# Design review: a nanobody against a Bacillota ligand-binding sensor domain-containing protein

Target, the ligand-binding sensor domain-containing protein (possibly one domain of it): MTKVTVVKQPLEDLNKVKLVDIIDVKFLQTFQDNFAEAVGVASIAVDIEGKPVTNPSNFTIFCMTHTRESKVGNKRCMECDSKGGEESARTGKPAIYDCHAGLVDFAAPIILEGKQIGTMLGGQVLTSSPDEGKFRQIAQDIGVNPDEYMKSLSEIKQVPRKSVEAAAHVLYLVANTLSKM

Starting nanobody, numbered sequentially rather than by an antibody scheme: QVQLQESGGGLVQAGGSLRLSCAASGRTFSNYAMGWFRQAPGKEREFVAAISSRGGRTYDADSVKGRFAISRDNAKNTVYLQMNSLKPEDTAVYYCAAGRFILYARDEELYPYWGQGTQVTVSS

Predicted starting complex, target first:
Amino acid sequence: MTKVTVVKQPLEDLNKVKLVDIIDVKFLQTFQDNFAEAVGVASIAVDIEGKPVTNPSNFTIFCMTHTRESKVGNKRCMECDSKGGEESARTGKPAIYDCHAGLVDFAAPIILEGKQIGTMLGGQVLTSSPDEGKFRQIAQDIGVNPDEYMKSLSEIKQVPRKSVEAAAHVLYLVANTLSKM
Amino acid sequence: QVQLQESGGGLVQAGGSLRLSCAASGRTFSNYAMGWFRQAPGKEREFVAAISSRGGRTYDADSVKGRFAISRDNAKNTVYLQMNSLKPEDTAVYYCAAGRFILYARDEELYPYWGQGTQVTVSS
Repeated sequence: MTKVTVVKQPLEDLNKVKLVDIIDVKFLQTFQDNFAEAVGVASIAVDIEGKPVTNPSNFTIFCMTHTRESKVGNKRCMECDSKGGEESARTGKPAIYDCHAGLVDFAAPIILEGKQIGTMLGGQVLTSSPDEGKFRQIAQDIGVNPDEYMKSLSEIKQVPRKSVEAAAHVLYLVANTLSKM
Repeated sequence: QVQLQESGGGLVQAGGSLRLSCAASGRTFSNYAMGWFRQAPGKEREFVAAISSRGGRTYDADSVKGRFAISRDNAKNTVYLQMNSLKPEDTAVYYCAAGRFILYARDEELYPYWGQGTQVTVSS
């Protein structure tokens, strides 16, 4: 009879466990790409500090070329992504919110043993007509040319709020499934 | 979906110069940040230089600062690495890579597309 020896590897420092340590990034990327294409939104997964873990799916020029190439803009994107996951973890529902750059995003946390270790994000859409003055101010705040920023905003999809809510719930269900693994 | 091919490597004497090229195929090269990495025998791959999708932002590793210059020509779908004042310690296989996040340019795991590499050998 073969003896089964259980090797205890205690997970004693959850603060050091990273999303990439426990989640198959290839699987996460595959889901994300198909989700983004099927729903027609942008999507990305980030760690607890909001740093990208996956490659972006369906990102717009507004976000990828302008906002995230600004040092101030990228820092604020990381903070929004992290806070979105924290809010969703707190409420037990997907978080739907305006990001710092004025687009509608949604977030769902990936949780290991009660501790958030990452966030799945989607969005980069509008649910109403943009306020030009607001977006021009954001461009100035993050050091991006306001005219170029406004021009890139024209490609942003306007979608019904209910479509965002449905997409957010799908993302939340998948994030919960990943959390139980 | 992006294929990368490096060229311009070879043997050069210390103090000399080389220009590496990386030709990209596939769509929308102008949407990618581009990086150069290198790997000497028995060492880990290391970051060399990176350039933003529109060319307005560049990063250099400290070991090559002032000697190497990255540039790109989006009309030709090509990124370049001009290497001057070459030293024997610059001997390595040089890899071109394409990614999305210029502000994380040093993180090789955030580059989904890689070339096969080109050898640069600097003799003393």

Nothing here is measured: every structure and every effect on binding is a model's prediction.

## 1. Candidate P112E

The starting design is the first template, the design that a candidate is built on and compared with. P112E replaces a CDR3 proline that rests against the target's N55. The predicted binding call is weakened, so the template stays. The candidate cannot be placed reliably on the target. Proline restricts the backbone, and a flexible, charged glutamate may loosen the loop.

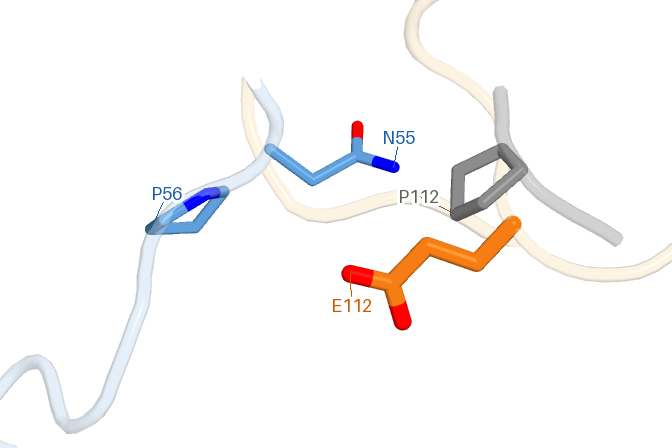
P112E with target N55 and P56, showing the old side chain in gray, the new one in orange and target residues in blue. These views use one predicted model apiece and draw its polar contacts as dashes; the text counts only contacts that most of the models share.

## 2. Candidate L110W

L110W enlarges a CDR3 leucine that only grazes the target loop at K51, P52 and N55. In silico, this should lower affinity sharply, and the substitution is dropped. No dependable bound structure emerges. Light contact need not mean spare room, and tryptophan may be too bulky here.

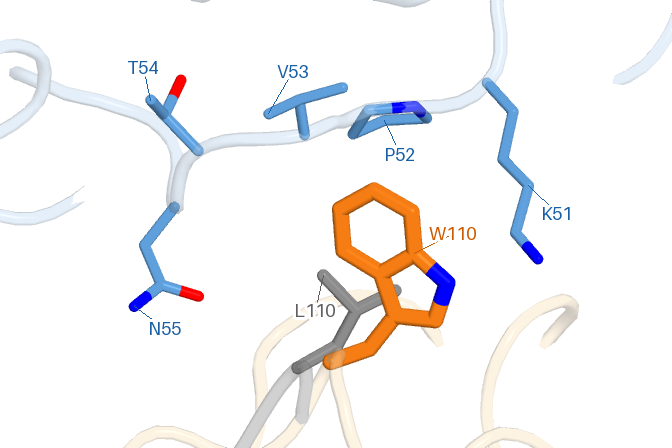
L110W beside the target loop from K51 to N55.

## 3. Candidate I102G

I102G removes the CDR3 side chain that lies against the target's helical E69. Predicted affinity is far lower than the template's, and isoleucine stays. The binding geometry becomes uncertain. Glycine probably costs both the contact surface and the backbone restraint of a branched residue.

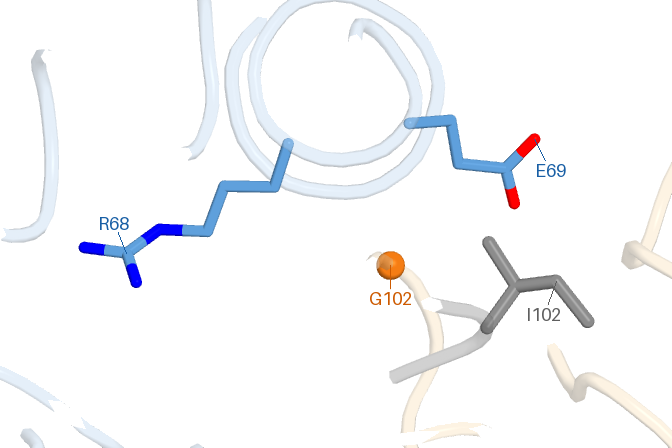
I102G laid onto the template's pose, with target R68 and E69.

## 4. Candidate F101L

F101L changes a CDR3 phenylalanine that touches a nonpolar target patch formed by I44, P52, P56 and M64. The model reports impaired binding, so the template holds. It finds no convincing placement for the candidate. Leucine is still hydrophobic, but likely lacks the reach and flat face needed to span this patch.

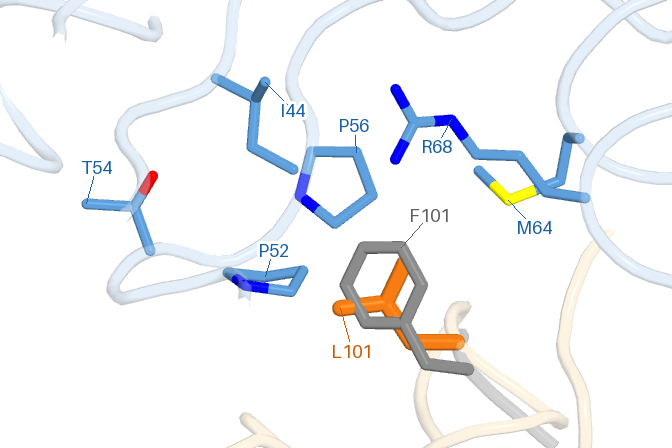
F101L among target I44, P52, P56 and M64.

## 5. Candidate R54L

R54L replaces a CDR2 arginine that leans on the target's T65 and forms a salt bridge with its E148. The candidate's predicted binding underperforms the template's, and arginine is kept. The new contacts cannot be read with confidence. Leucine can form neither a salt bridge nor a side-chain hydrogen bond, which may account for the loss.

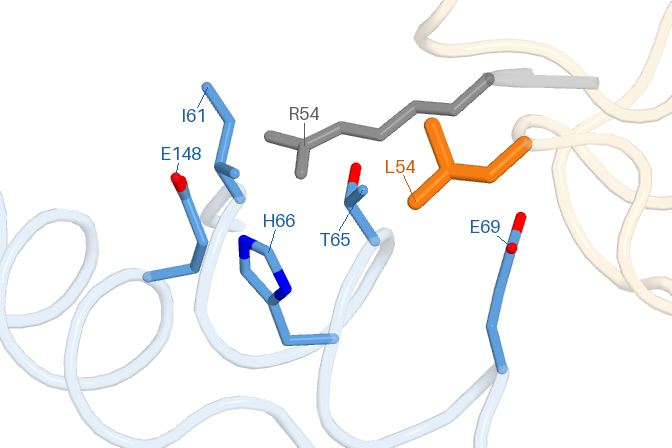
R54L near target T65, H66 and E148.

## 6. Candidate S53N

S53N lengthens a CDR2 serine that hydrogen-bonds to the target's E69. In predicted standing, the candidate falls far below the template and is set aside. Its pose is unresolved. Asparagine can also donate a hydrogen bond, so size and geometry are the likelier problem this close to the target helix.

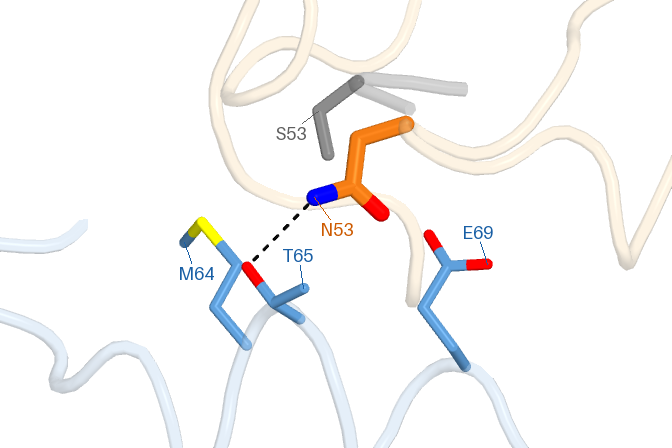
S53N with target M64, T65 and E69.

## 7. Candidate R54Y

R54Y puts an aromatic ring in place of the arginine that contacts target T65 and E148. The computed binding call is greatly weakened, leaving the template as it is. No trustworthy complex results. Like leucine, tyrosine lacks arginine's charge and flexible reach, and its rigid ring may be harder still to accommodate.

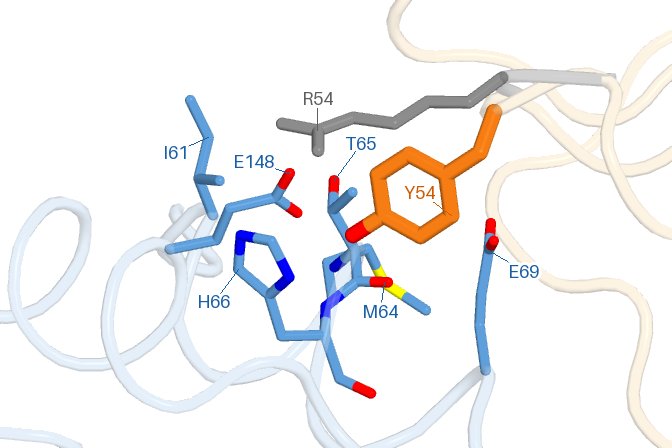
R54Y laid onto the template's pose, with target T65, H66 and E148.

## 8. Candidate L103R

L103R gives a positive charge to the CDR3 position that sits against the target's N74. In silico, the substitution should reduce affinity, and it is not kept. The model does not settle on a binding mode. The target's R68 and K71 are nearby, so charge repulsion is a plausible cause.

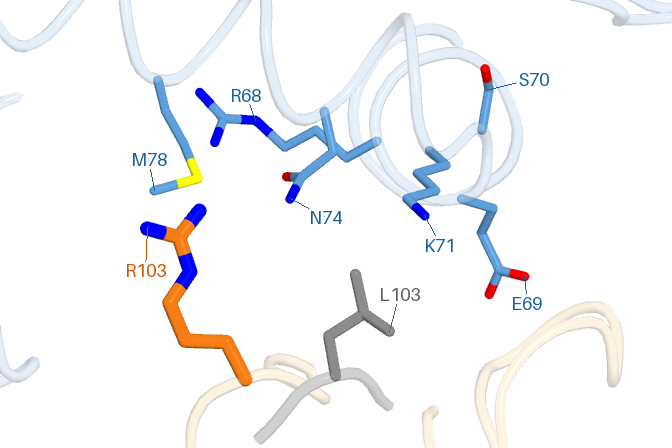
L103R near target R68, K71 and N74.

## 9. Candidate R100A

R100A shortens a CDR3 arginine that lies across the target's P56 and M64. Predicted affinity is higher than the template's, and this candidate becomes the new template.

A100 itself only brushes target M64, but its neighbors gain contacts. Binder F101 reaches target F59, while binder N31 in CDR1 meets target I61 and makes a backbone hydrogen bond to T65. Binder R54 loses its contact with T65. Removing a long, charged side chain from a nonpolar surface probably lets the surrounding loops settle more favorably.

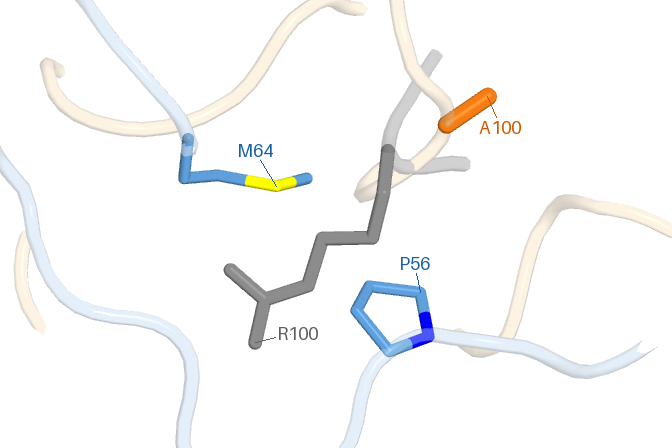
R100A with target P56 and M64.

## 10. Candidate F101E

On the R100A template, F101E replaces a ring that now contacts target I44, P52, P56, F59, M64 and R68. Model output shows severely impaired binding, so phenylalanine remains. The candidate has no reliable docked position. Glutamate could in principle pair with R68, but it would give up the ring and put a charge on a largely nonpolar patch, probably a much greater cost.

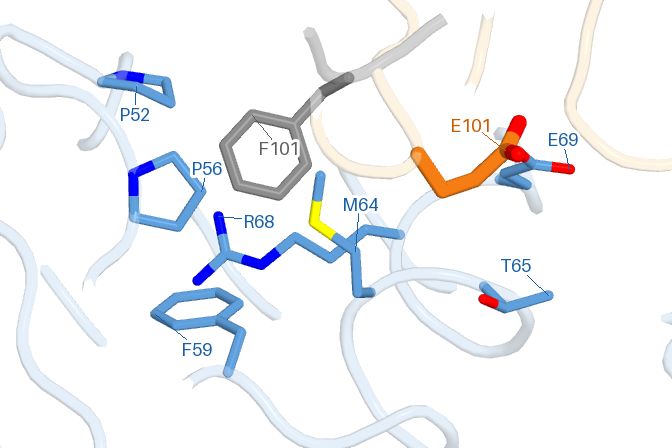
F101E laid onto the template's pose, with target P52, P56, F59, M64 and R68.

## 11. Candidate L110G

L110G strips away a leucine that skims the target loop from P52 to N55. Predicted binding falls far short of the template's, and the substitution is discarded. The complex is too uncertain to interpret, and leucine's slight contacts do not explain so large a loss. Since tryptophan also fares badly, a medium-sized side chain may be needed to support the shape of CDR3.

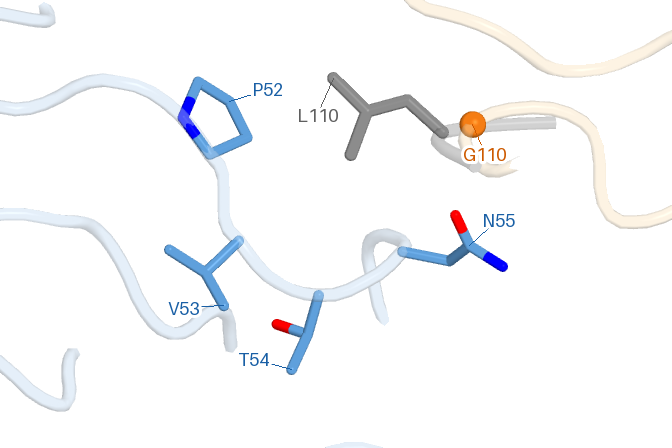
L110G beside target P52, V53, T54 and N55.

## 12. Candidate Y104L

Y104L replaces a CDR3 tyrosine that rests on the target's K51 and P52 and hydrogen-bonds to its N74. The candidate's computed standing is far beneath that of the template, which is retained. No credible pose is found. Leucine has neither the ring nor the hydroxyl, so it probably cannot bridge the target's loop and helix as tyrosine does.

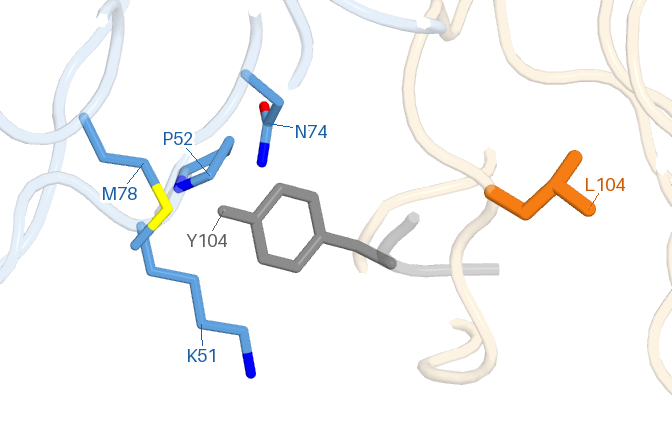
Y104L laid onto the template's pose, with target K51, P52, N74 and M78.

## 13. Candidate R54Y

R54Y is now tried on the R100A template, where the arginine hydrogen-bonds to the target's H66. The predicted binding call is again much weaker, and arginine stays. The pose is again uncertain. Because this template shows no salt bridge to target E148, that one pairing is unlikely to be the whole explanation. A long, flexible hydrogen-bond donor may be what suits the site.

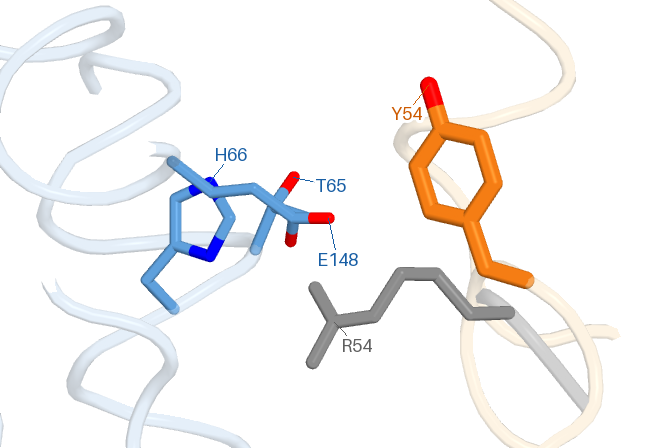
R54Y laid onto the R100A template's pose, with target T65, H66 and E148.

## 14. Candidate A33S

A33S adds a hydroxyl to a CDR1 alanine at the fringe of the target's E69. In silico, affinity should drop, so the template is unchanged.

Serine makes the same marginal contact and gains no hydrogen bond. Binder R54 returns to target T65, but two hydrogen bonds disappear: binder N31 to target T65, and binder Y104 to target N74. The hydroxyl may shift the loops without earning anything in return.

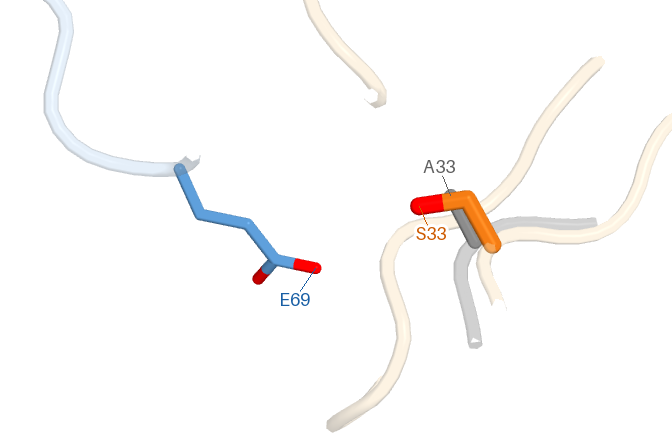
A33S with target E69.

## 15. Candidate E109H

E109H replaces a CDR3 glutamate that makes only glancing contact with the target's N55. Modelled affinity is higher than the template's, so the new template carries both R100A and E109H.

Histidine lightly touches target P52, V53 and N55. Binder A100 now sits against target P56 and M64, while binder F101 loses M64 and binder N31 loses its backbone hydrogen bond to target T65. These exchanges do not clearly explain the gain. A compact, mostly neutral ring may suit this uncharged stretch of loop better than a carboxylate does.

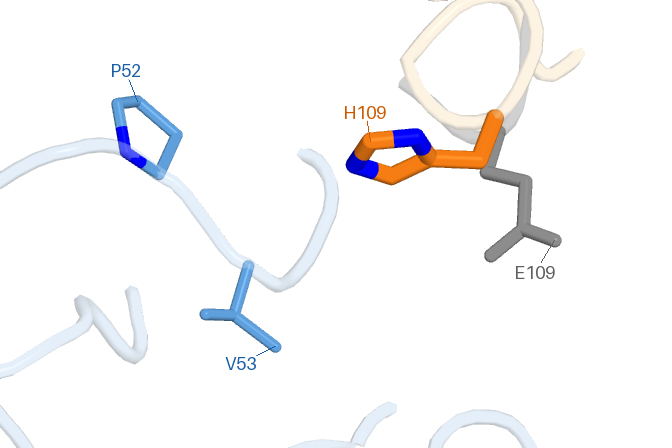
E109H with target P52 and V53.

## 16. Candidate Y104L

Y104L is repeated on the doubly substituted template, where tyrosine still contacts target K51 and P52 and hydrogen-bonds to N74. The model predicts impaired binding, and tyrosine is kept.

This time the contacts can be read: leucine holds only target P52. Binder N31 regains its hydrogen bond to target T65 and binder F101 regains M64, but binder A100 loosens from P56 and M64. The lost K51 and N74 contacts support the idea that tyrosine acts as a bridge.

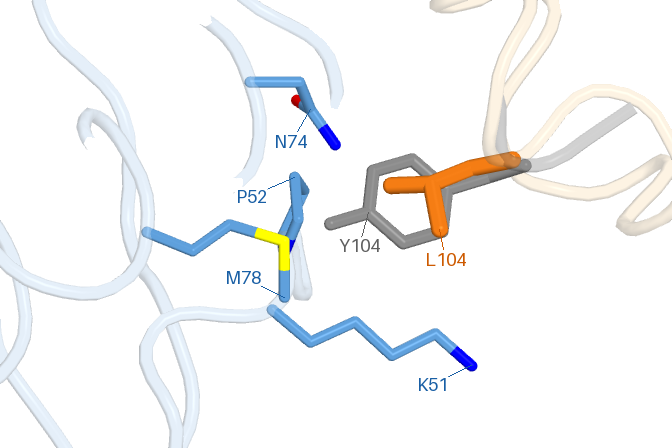
Y104L with target K51, P52, N74 and M78.

## 17. Candidate H109Y

H109Y enlarges the histidine that grazes target P52, V53 and N55. The candidate is predicted to underperform the template, so histidine stays.

Tyrosine hydrogen-bonds to the backbone of target P52 and lies against V53. Binder L110 adds a backbone hydrogen bond to target N55, and binder F101 regains M64, yet binder A100 loses its close contact with P56 and M64. The larger ring may tilt CDR3 away from its preferred seat. Added local contacts do not guarantee a better prediction.

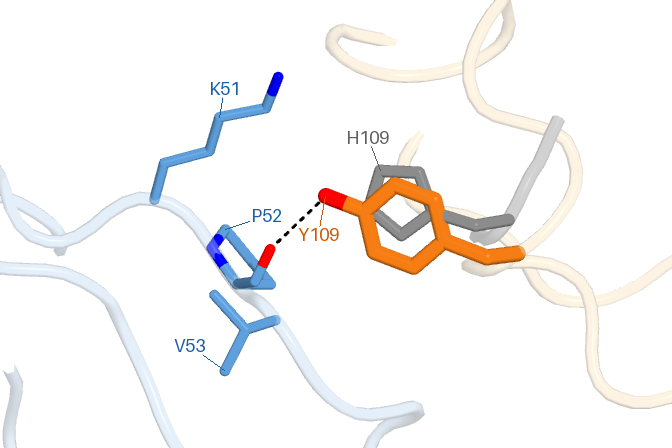
H109Y with target K51, P52 and V53.

## 18. Candidate Y104M

Y104M puts a flexible, nonpolar side chain in place of the tyrosine that links target K51 and P52 with N74. Its predicted standing is below the template's, and it is not carried forward.

Methionine reaches target P52 and M78 but loses K51 and the hydrogen bond to N74. The same shifts follow at binder A100, F101 and L110 as with H109Y. As with leucine, hydrophobic contact alone does not seem to replace a ring with a polar tip.

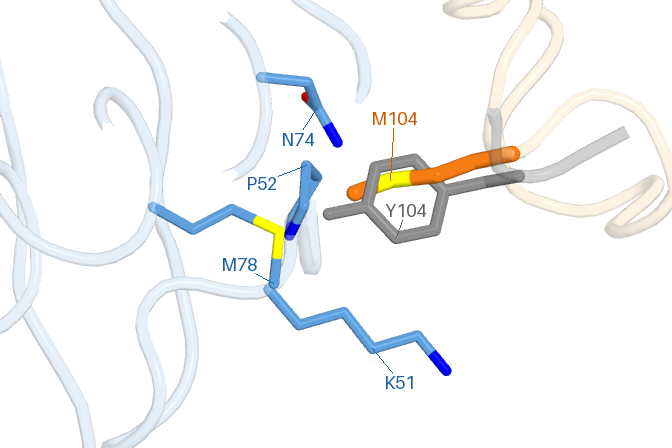
Y104M with target K51, P52, N74 and M78.

## What the predictions favor for this target

The best design overall carries R100A and E109H: QVQLQESGGGLVQAGGSLRLSCAASGRTFSNYAMGWFRQAPGKEREFVAAISSRGGRTYDADSVKGRFAISRDNAKNTVYLQMNSLKPEDTAVYYCAAGAFILYARDEHLYPYWGQGTQVTVSS

It is predicted to bind far better than the starting design, with moderate confidence in the modelled interface.

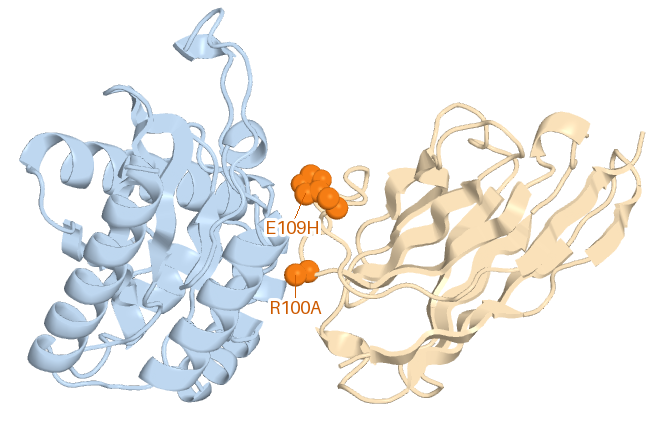
The final complex, with the target in pale blue, the binder in pale orange and the substituted side chains at 100 and 109 as orange spheres.

CDR3 carries most of the interface, and the predictions favor two aromatic anchors there. Binder F101 covers target I44, P52, P56 and R68, while binder Y104 rests on target K51 and P52 and hydrogen-bonds to N74. Between them, binder I102 and L103 supply aliphatic contact with target E69, K71 and N74. Beside target P56 and M64, a small alanine at binder position 100 is preferred to arginine.

Along the target's K51 to N55 loop, the predictions favor histidine at binder 109, a medium-sized leucine at 110 and proline at 112. Binder D107 forms a salt bridge with target K51, although no candidate tests it.

In CDR2, the small binder S53 hydrogen-bonds to target E69. The untested binder R57 bonds to that residue's backbone, though it sits near the like charge of target K71. Arginine remains preferred at binder 54 despite making no prominent contact in the final model.

The predictions argue against exchanging either aromatic anchor for an aliphatic side chain, and against glycine at binder 102 or 110. They also disfavor new charges at binder 101, 103 or 112, and larger side chains than the final design has at 33, 53, 109 or 110.